# A minibinder against a MarR-type helix-turn-helix protein

The binder covers a surface of helices and adjoining loops on its target, an HTH marR-type domain-containing protein from Alphaproteobacteria. It has 73 residues and makes most of its starting contacts through its second helix. All structures and binding outcomes here are computed, not measured.

Target sequence: MNTMKDIEPLDLFPDPGLSGIDGLVGFHIRLASAAVYQHFTETFSDLGLTQKQVAVLWLIEDQPGIAQADIGRRLKMDRASVMAIVNRMQDRGFLTRGASAQDRRRQTLSLTDSGRDSLADARACIAAHENWLKARFSPAETAMLVELLRRVYV

Starting binder: SLLEMYFKDYKKILKNAKSDYAFDAIFEIADDIVNLLGINAEDFGFVKIFAMKDYEEKKKAYEKVLKKLEKAR

Backbone model:
């Protein structure tokens, strides 16, 4: 069921800031989140990579040698779930594990050439997804939206 | 709500799951659900399911996980 498909909701609520459920910021955030999630999932289905798999590869590219625990903290993922994703990406040949020169118990992560190539394809899909999203706003509106949303989750 | 969407996607993907991609997506949805509910992922066993090789066994295991998650809802 598509939560955004009630036809012409503004006709049902003459003043969006004053009428029932349409006046609730939380309701609109839920609808927007669902639409974004759906489009992202559709965009990534052909890559054979999930959203979190891409995020893991991207963090490793941005911070070569990043520790697995830091990935979990950044992505707000359970430690065991991060380990499972990292193992899957290693099995697919996209990353390698190393030992930190400073702490041999601490495993560090690096992308392989195949991992970098796969991430490049995924980044192109992310750019297309972001363009789809941002096309609804001016640059000034996009900047304000990001600022306002950050205030909700601090 | 995100939670309603996650349960719907879990069920939809699981019905026809035939690939590592499909089961990886279900795993990540399960993780998102437990995080939204504020409950411990280890209590539901889906991390162990992730490493399973047999797709029919995985499907049955994720069906059991879904029932547990629905009760925790």
């Amino acid at each position: 069921m598509n939560t955004m498909k009630d036809i012409e909701p503004l006709d049902l609520f003459p003043d969006p800031g004053l009428s029932g459920i349409d006046g609730l910021v939380g309701f609109h955030i839920r609808l927007a989140s669902a639409a974004v999630y759906q489009h992202f999932t559709e965009t990534f289905s052909d890559l054979g990579l999930t959203q979190k798999q891409v995020a893991v590869l991207w963090l490793i590219e941005d911070q070569p040698g990043i520790a697995q625990a830091d990935i979990g903290r950044r992505l707000k993922m359970d430690r065991a779930s991060v380990m499972a994703i990292v193992n899957r990406m290693q099995d697919r040949g996209f990353l390698t594990r190393g030992a930190s020169a400073q702490d041999r118990r601490r495993q560090t992560l690096s992308l392989t050439d195949s991992g970098r190539d796969s991430l490049a394809d995924a980044r192109a899909c992310i750019a297309a997804h972001e363009n789809w999203l941002k096309a609804r706003f001016s640059p000034a509106e996009t900047a304000m939206l990001v600022e306002l949303l950050r205030r909700v989750y601090v | 709500s995100l939670l309603e969407m996650y349960f719907k996607d879990y069920k939809k993907i699981l019905k026809n799951a035939k690939s590592d991609y499909a089961f990886d997506a279900i795993f990540e949805i399960a993780d998102d659900i437990v995080n939204l509910l504020g409950i411990n992922a280890e209590d539901f066993g889906f991390v162990k399911i992730f490493a399973m090789k047999d797709y029919e066994e995985k499907k049955k295991a994720y069906e059991k996980v879904l029932k547990k998650l629905e009760k925790a809802r």

Each variant mutates the current lead, initially the starting binder, and is compared with it.

(1) With phenylalanine 27 mutated to tyrosine, predicted binding holds about steady. On helix 2, Phe27 rests against target Ser81 and Ala84, whereas tyrosine hydrogen-bonds to Ser81. Binder Asp20 gains a salt bridge to target Arg88, but packing against target Ala80, Ile85 and Arg88 is lost elsewhere. The effects may cancel, and the mutation is not kept.

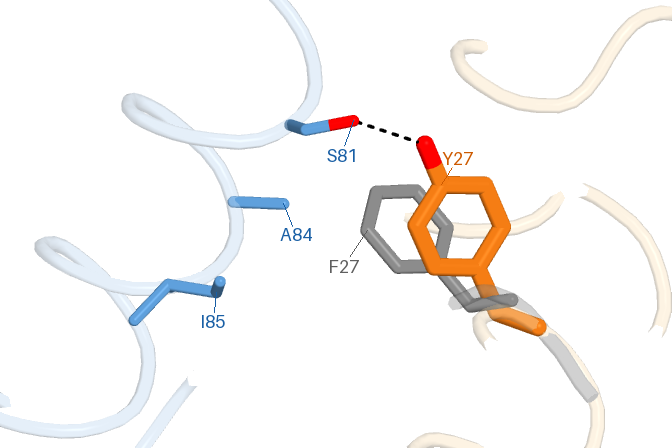
Phenylalanine 27 to tyrosine beside target Ser81, Ala84 and Ile85, with the old side chain gray, the new one orange and target residues blue. These views use one predicted model apiece and draw its polar contacts as dashes; some don't hold up in repeat predictions, and the text doesn't count them.

(2) Lysine 8 to arginine with glutamate 28 to glutamine sends computed affinity sharply down. Lys8, on helix 1, has no lasting target contact, while Glu28, on helix 2, hydrogen-bonds to target Thr50 and the Lys52 backbone. The variant cannot be placed reliably on the target. Losing the charge at 28 is the likelier cause, although neither mutation is tested alone.

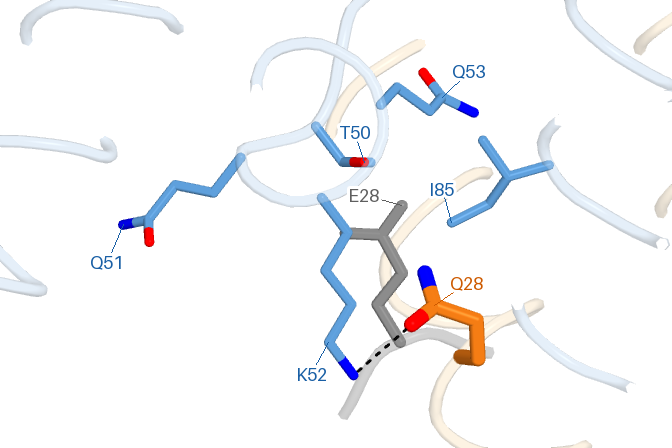
Glutamate 28 to glutamine, with target Thr50, Gln51, Lys52, Gln53 and Ile85.

(3) Aspartate 9 to lysine is predicted to bind worse. Asp9, on helix 1, only grazes target Tyr37, yet the variant's binding position becomes uncertain. So light a contact does not explain the loss, though the charge reversal may act at a distance.

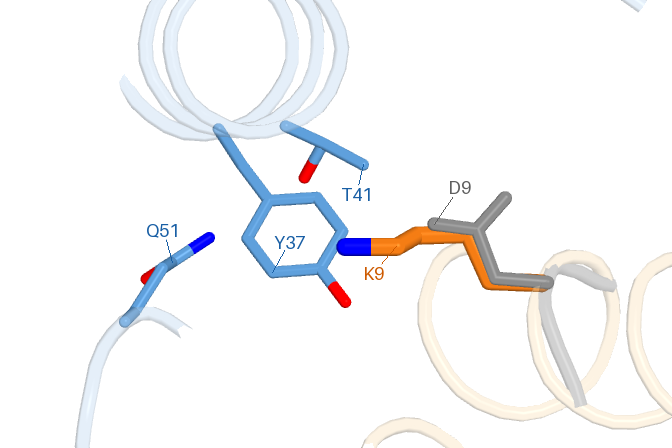
Aspartate 9 to lysine, overlaid on the earlier pose, near target Tyr37, Thr41 and Gln51.

(4) In silico, alanine 25 to glutamine with phenylalanine 27 to valine should raise affinity greatly. Both helix 2 residues end up in light contact: Gln25 brushes target Tyr37 as well as Thr50, and Val27 skims Ser81 and Ala84, where the ring had packed. Nearby, binder Asp20 gains a salt bridge to target Arg88, while Asp24 packs against target Gln53 and Glu28 hydrogen-bonds to its backbone. Some packing on target Ala80, Ala84 and Ile85 is lost. The pair may let the helix seat its acidic side chains better, but neither mutation can be credited alone. This variant becomes the current lead.

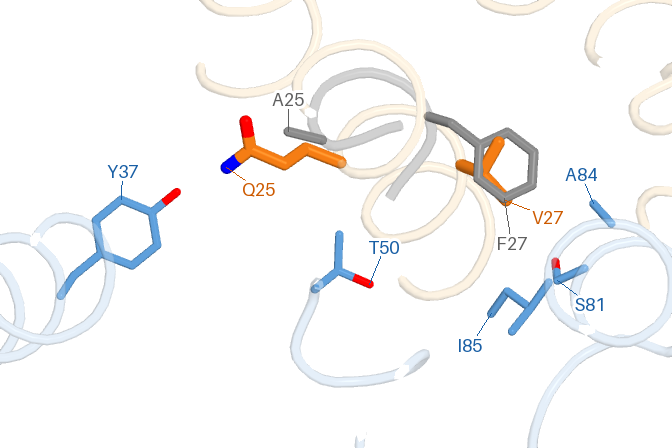
Phenylalanine 27 to valine and alanine 25 to glutamine, with target Tyr37, Thr50, Ser81, Ala84 and Ile85.

(5) Aspartate 31 to asparagine with phenylalanine 46 to serine produces much looser modelled binding. Asp31, on helix 2, forms a salt bridge with target Lys52 and hydrogen-bonds to Ser81 and the Asp78 backbone. Phe46, on helix 3, covers target Ala80, Ser81 and Ala84. No dependable complex emerges, which could reflect the missing charge, the missing ring or both.

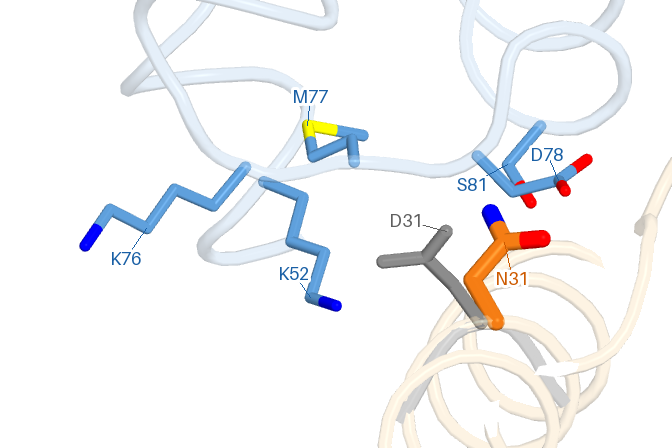
Aspartate 31 to asparagine, overlaid on the earlier pose, with target Lys52, Met77, Asp78 and Ser81.

(6) One would expect asparagine 35 to histidine with phenylalanine 50 to tryptophan to bind far more weakly. On helix 2, His35 loses the hydrogen bond that Asn35 makes to the target Lys76 backbone. On helix 3, Phe50 lies against target Asn87, Arg88 and Asp91, whereas tryptophan meets Ala84 and Asn87. Helix 1 gains contacts, but binder Glu28 loses its bonds to the target backbone, suggesting an unfavorable shift of the whole binder.

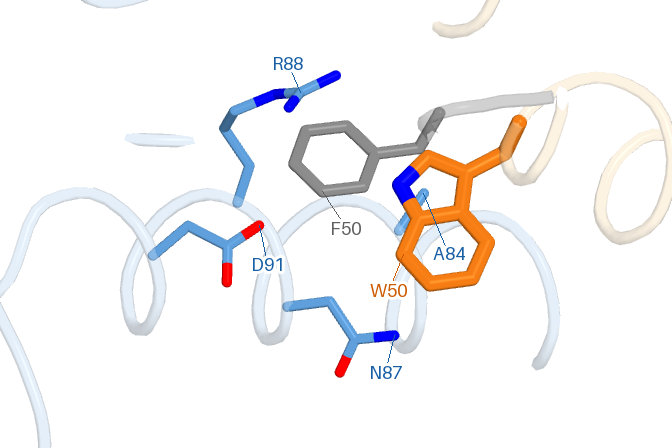
Phenylalanine 50 to tryptophan, with target Ala84, Asn87, Arg88 and Asp91.

(7) With valine 27 mutated to aspartate and glutamate 28 to lysine, predicted binding drops steeply. Val27 makes little contact, but Glu28 hydrogen-bonds to target Thr50 and the backbone of Lys52 and Gln53. A lysine side chain cannot accept such bonds and would bring positive charge beside target Lys52. That may be why no clear binding mode remains, though Asp27 could contribute.

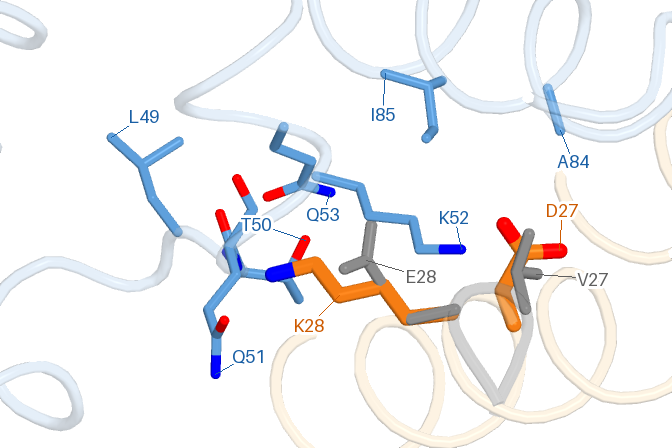
Glutamate 28 to lysine and valine 27 to aspartate, overlaid on the earlier pose, with target Thr50, Lys52, Gln53 and Ala84.

(8) Aspartate 24 to methionine takes computed affinity far down. Asp24, on helix 2, hydrogen-bonds to target Gln53 and forms a salt bridge with Arg88. Uncharged, nonpolar methionine is unsuited to either role, which probably explains the variant's uncertain placement.

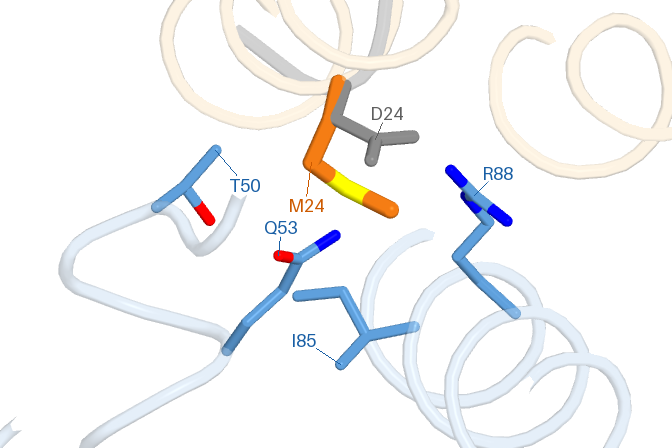
Aspartate 24 to methionine, overlaid on the earlier pose, with target Thr50, Gln53, Ile85 and Arg88.

(9) For glutamine 25 to phenylalanine, the prediction is worse binding. The ring packs against target Tyr37 and Thr50, which glutamine only brushes, and binder Glu42 gains a salt bridge to target Arg79. These added contacts leave the decline unexplained.

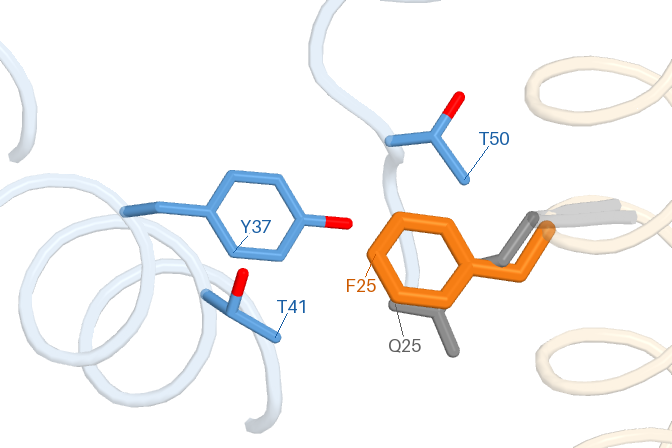
Glutamine 25 to phenylalanine, with target Tyr37, Thr41 and Thr50.

(10) In silico, aspartate 24 to tyrosine should lower affinity greatly. Aspartate links target Gln53 and Arg88, whereas the variant has no trustworthy bound structure. Tyrosine can hydrogen-bond but, like methionine, is larger and uncharged, so the site appears to need a compact acid.

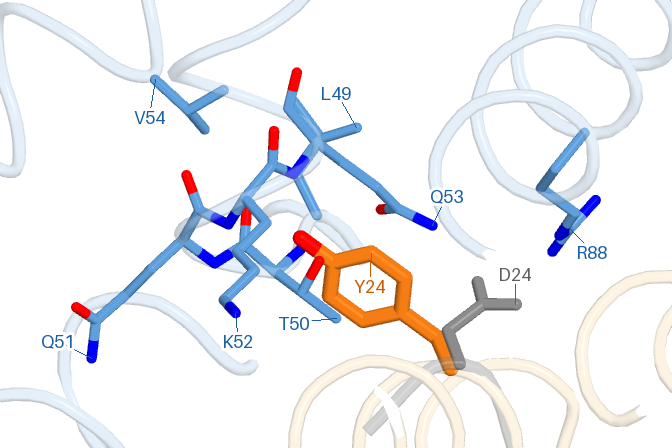
Aspartate 24 to tyrosine, overlaid on the earlier pose, with target Leu49 through Val54 and Arg88.

(11) Phenylalanine 46 to arginine produces looser modelled binding. Packing on target Ala80, Ser81 and Ala84 gives way to a salt bridge with Asp78 and a hydrogen bond to Ser81. Target Asp78 also loses its bond to the binder's Ala41 backbone and lies near the like charge of binder Asp31. The new polar contacts apparently do not repay these costs.

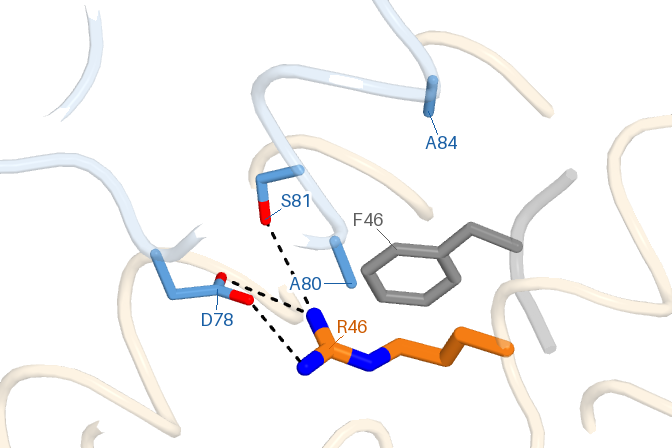
Phenylalanine 46 to arginine, with target Asp78, Ala80, Ser81 and Ala84.

(12) One would expect tyrosine 21 to threonine to weaken binding severely. Tyr21, on helix 2, lies across the target loop of Gly48, Leu49 and Thr50. The variant has no well-defined placement, probably because short, branched threonine cannot cover that loop as a flat ring does.

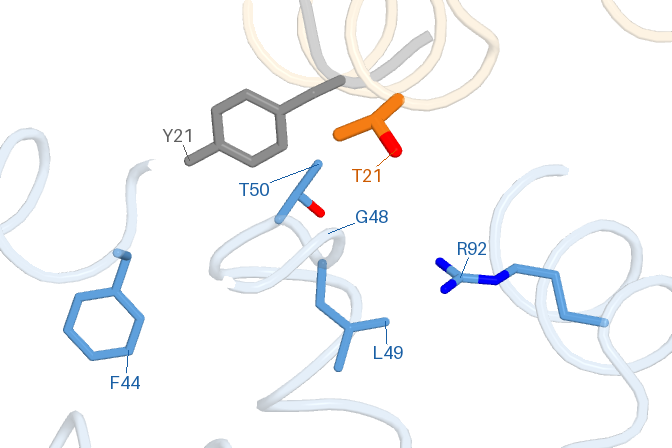
Tyrosine 21 to threonine, with target Phe44, Gly48, Leu49, Thr50 and Arg92.

(13) With glutamate 28 mutated to aspartate, predicted binding rises. The shorter acid keeps the hydrogen bond to target Thr50, while its backbone partners shift from Lys52 and Gln53 to Gln51 and Lys52. Binder Asp31 also gains packing against target Lys52. The same charge on a less flexible side chain may fit this helix start more closely. This variant becomes the current lead.

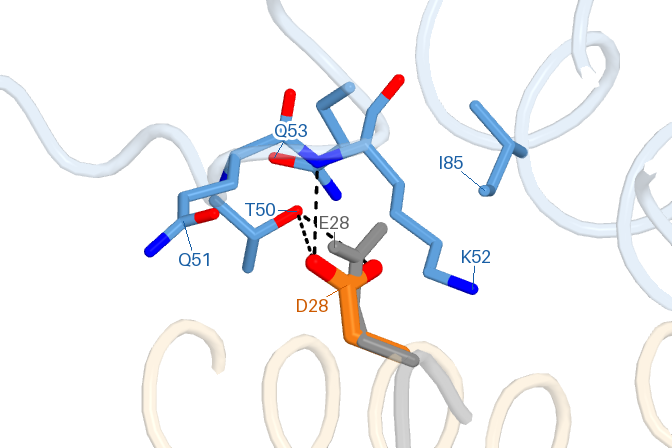
Glutamate 28 to aspartate, with target Thr50, Gln51, Lys52, Gln53 and Ile85.

(14) Glutamate 42 to aspartate leaves computed affinity roughly flat. Glu42, in a binder loop, hardly reaches target Ala80. Aspartate forms a salt bridge with target Arg79 but also approaches Asp78, so attraction and repulsion may balance. The mutation is not kept.

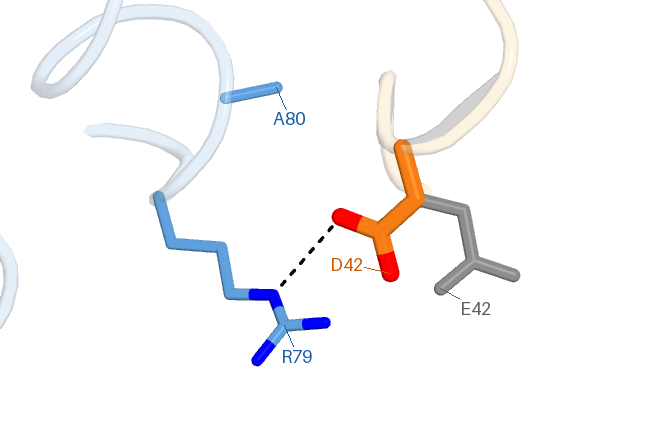
Glutamate 42 to aspartate, with target Arg79 and Ala80.

(15) Alanine 41 to arginine is predicted to bind far worse. The backbone of this loop residue hydrogen-bonds to target Asp78. Arginine merely packs there, and binder Phe46 loses its hold on target Ser81 and Ala84. The added bulk may displace the loop and helix 3, despite the complementary charge.

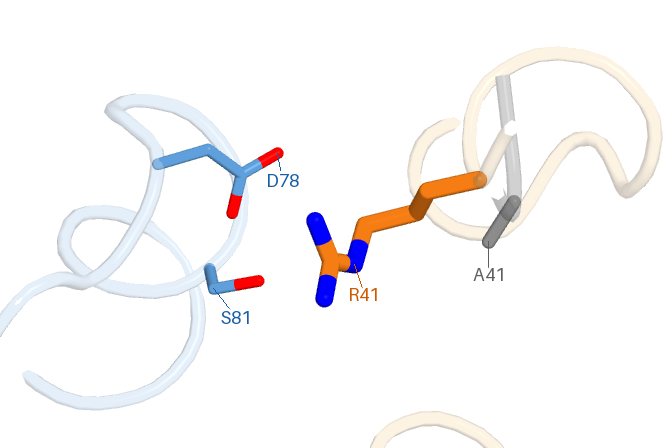
Alanine 41 to arginine, with the old binder overlaid on the new pose, beside target Asp78 and Ser81.

(16) In silico, serine 19 to aspartate with phenylalanine 50 to serine should leave affinity about the same. Loop position 19 has no stable target contact before or after. Ser50 only skims target Ala84 and Arg88, where the ring had packed. Binder Phe46 loses contact with target Ala84, while Val27 gains packing on target Ser81 and Ile85, perhaps compensating. Neither mutation is kept.

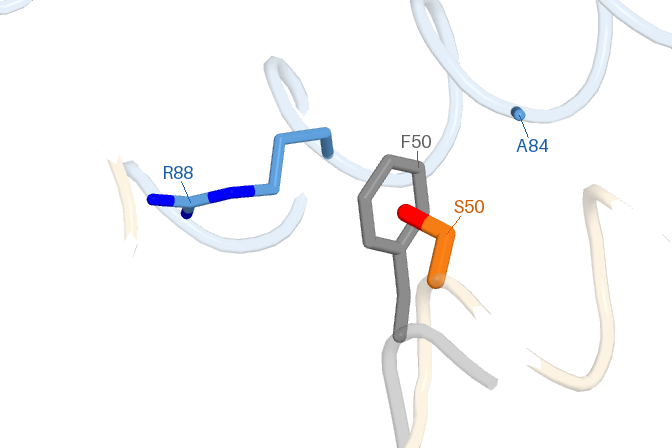
Phenylalanine 50 to serine, with target Ala84 and Arg88.

The best design overall is variant 13, which carries alanine 25 to glutamine, phenylalanine 27 to valine and glutamate 28 to aspartate. Its interface is modelled with confidence, and it is predicted to bind far better than the starting binder.

Final binder: SLLEMYFKDYKKILKNAKSDYAFDQIVDIADDIVNLLGINAEDFGFVKIFAMKDYEEKKKAYEKVLKKLEKAR

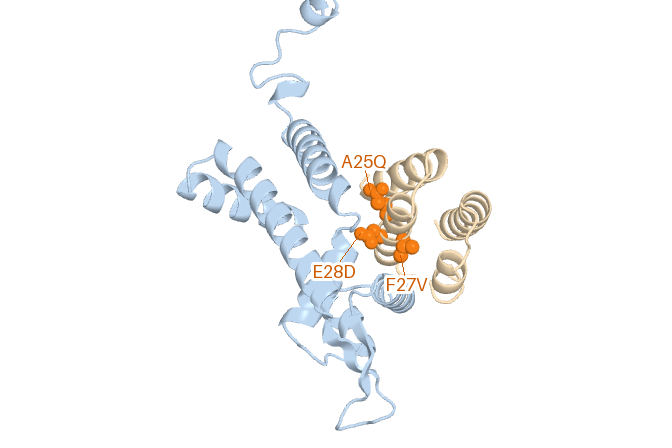
The final complex, with the target pale blue, the binder pale orange and side chains that differ from the start as orange spheres.

Against this target, the predictions favor an acidic face on binder helix 2, flanked by aromatic packing. Binder Asp24 engages target Gln53 and Arg88. Position 28 suits an acid, preferably aspartate, that bonds to target Thr50 and the backbone beyond it. Binder Asp20, Asp31 and Asp32 add salt bridges to target Arg88 or Lys52, and binder Asn35 bonds to the target Lys76 backbone, although none is tested alone. Rings are favored at binder position 21, over the target's Gly48 loop, and at 46, over target Ala80 to Ala84, while the ring at 50 appears more dispensable. Binder Gln25 and Val27 are favored as a pair, and position 41 appears best kept small. The predictions argue against neutralizing or reversing the central acids, against lysine at 9, and against reaching for extra contacts with phenylalanine at 25 or arginine at 41 or 46.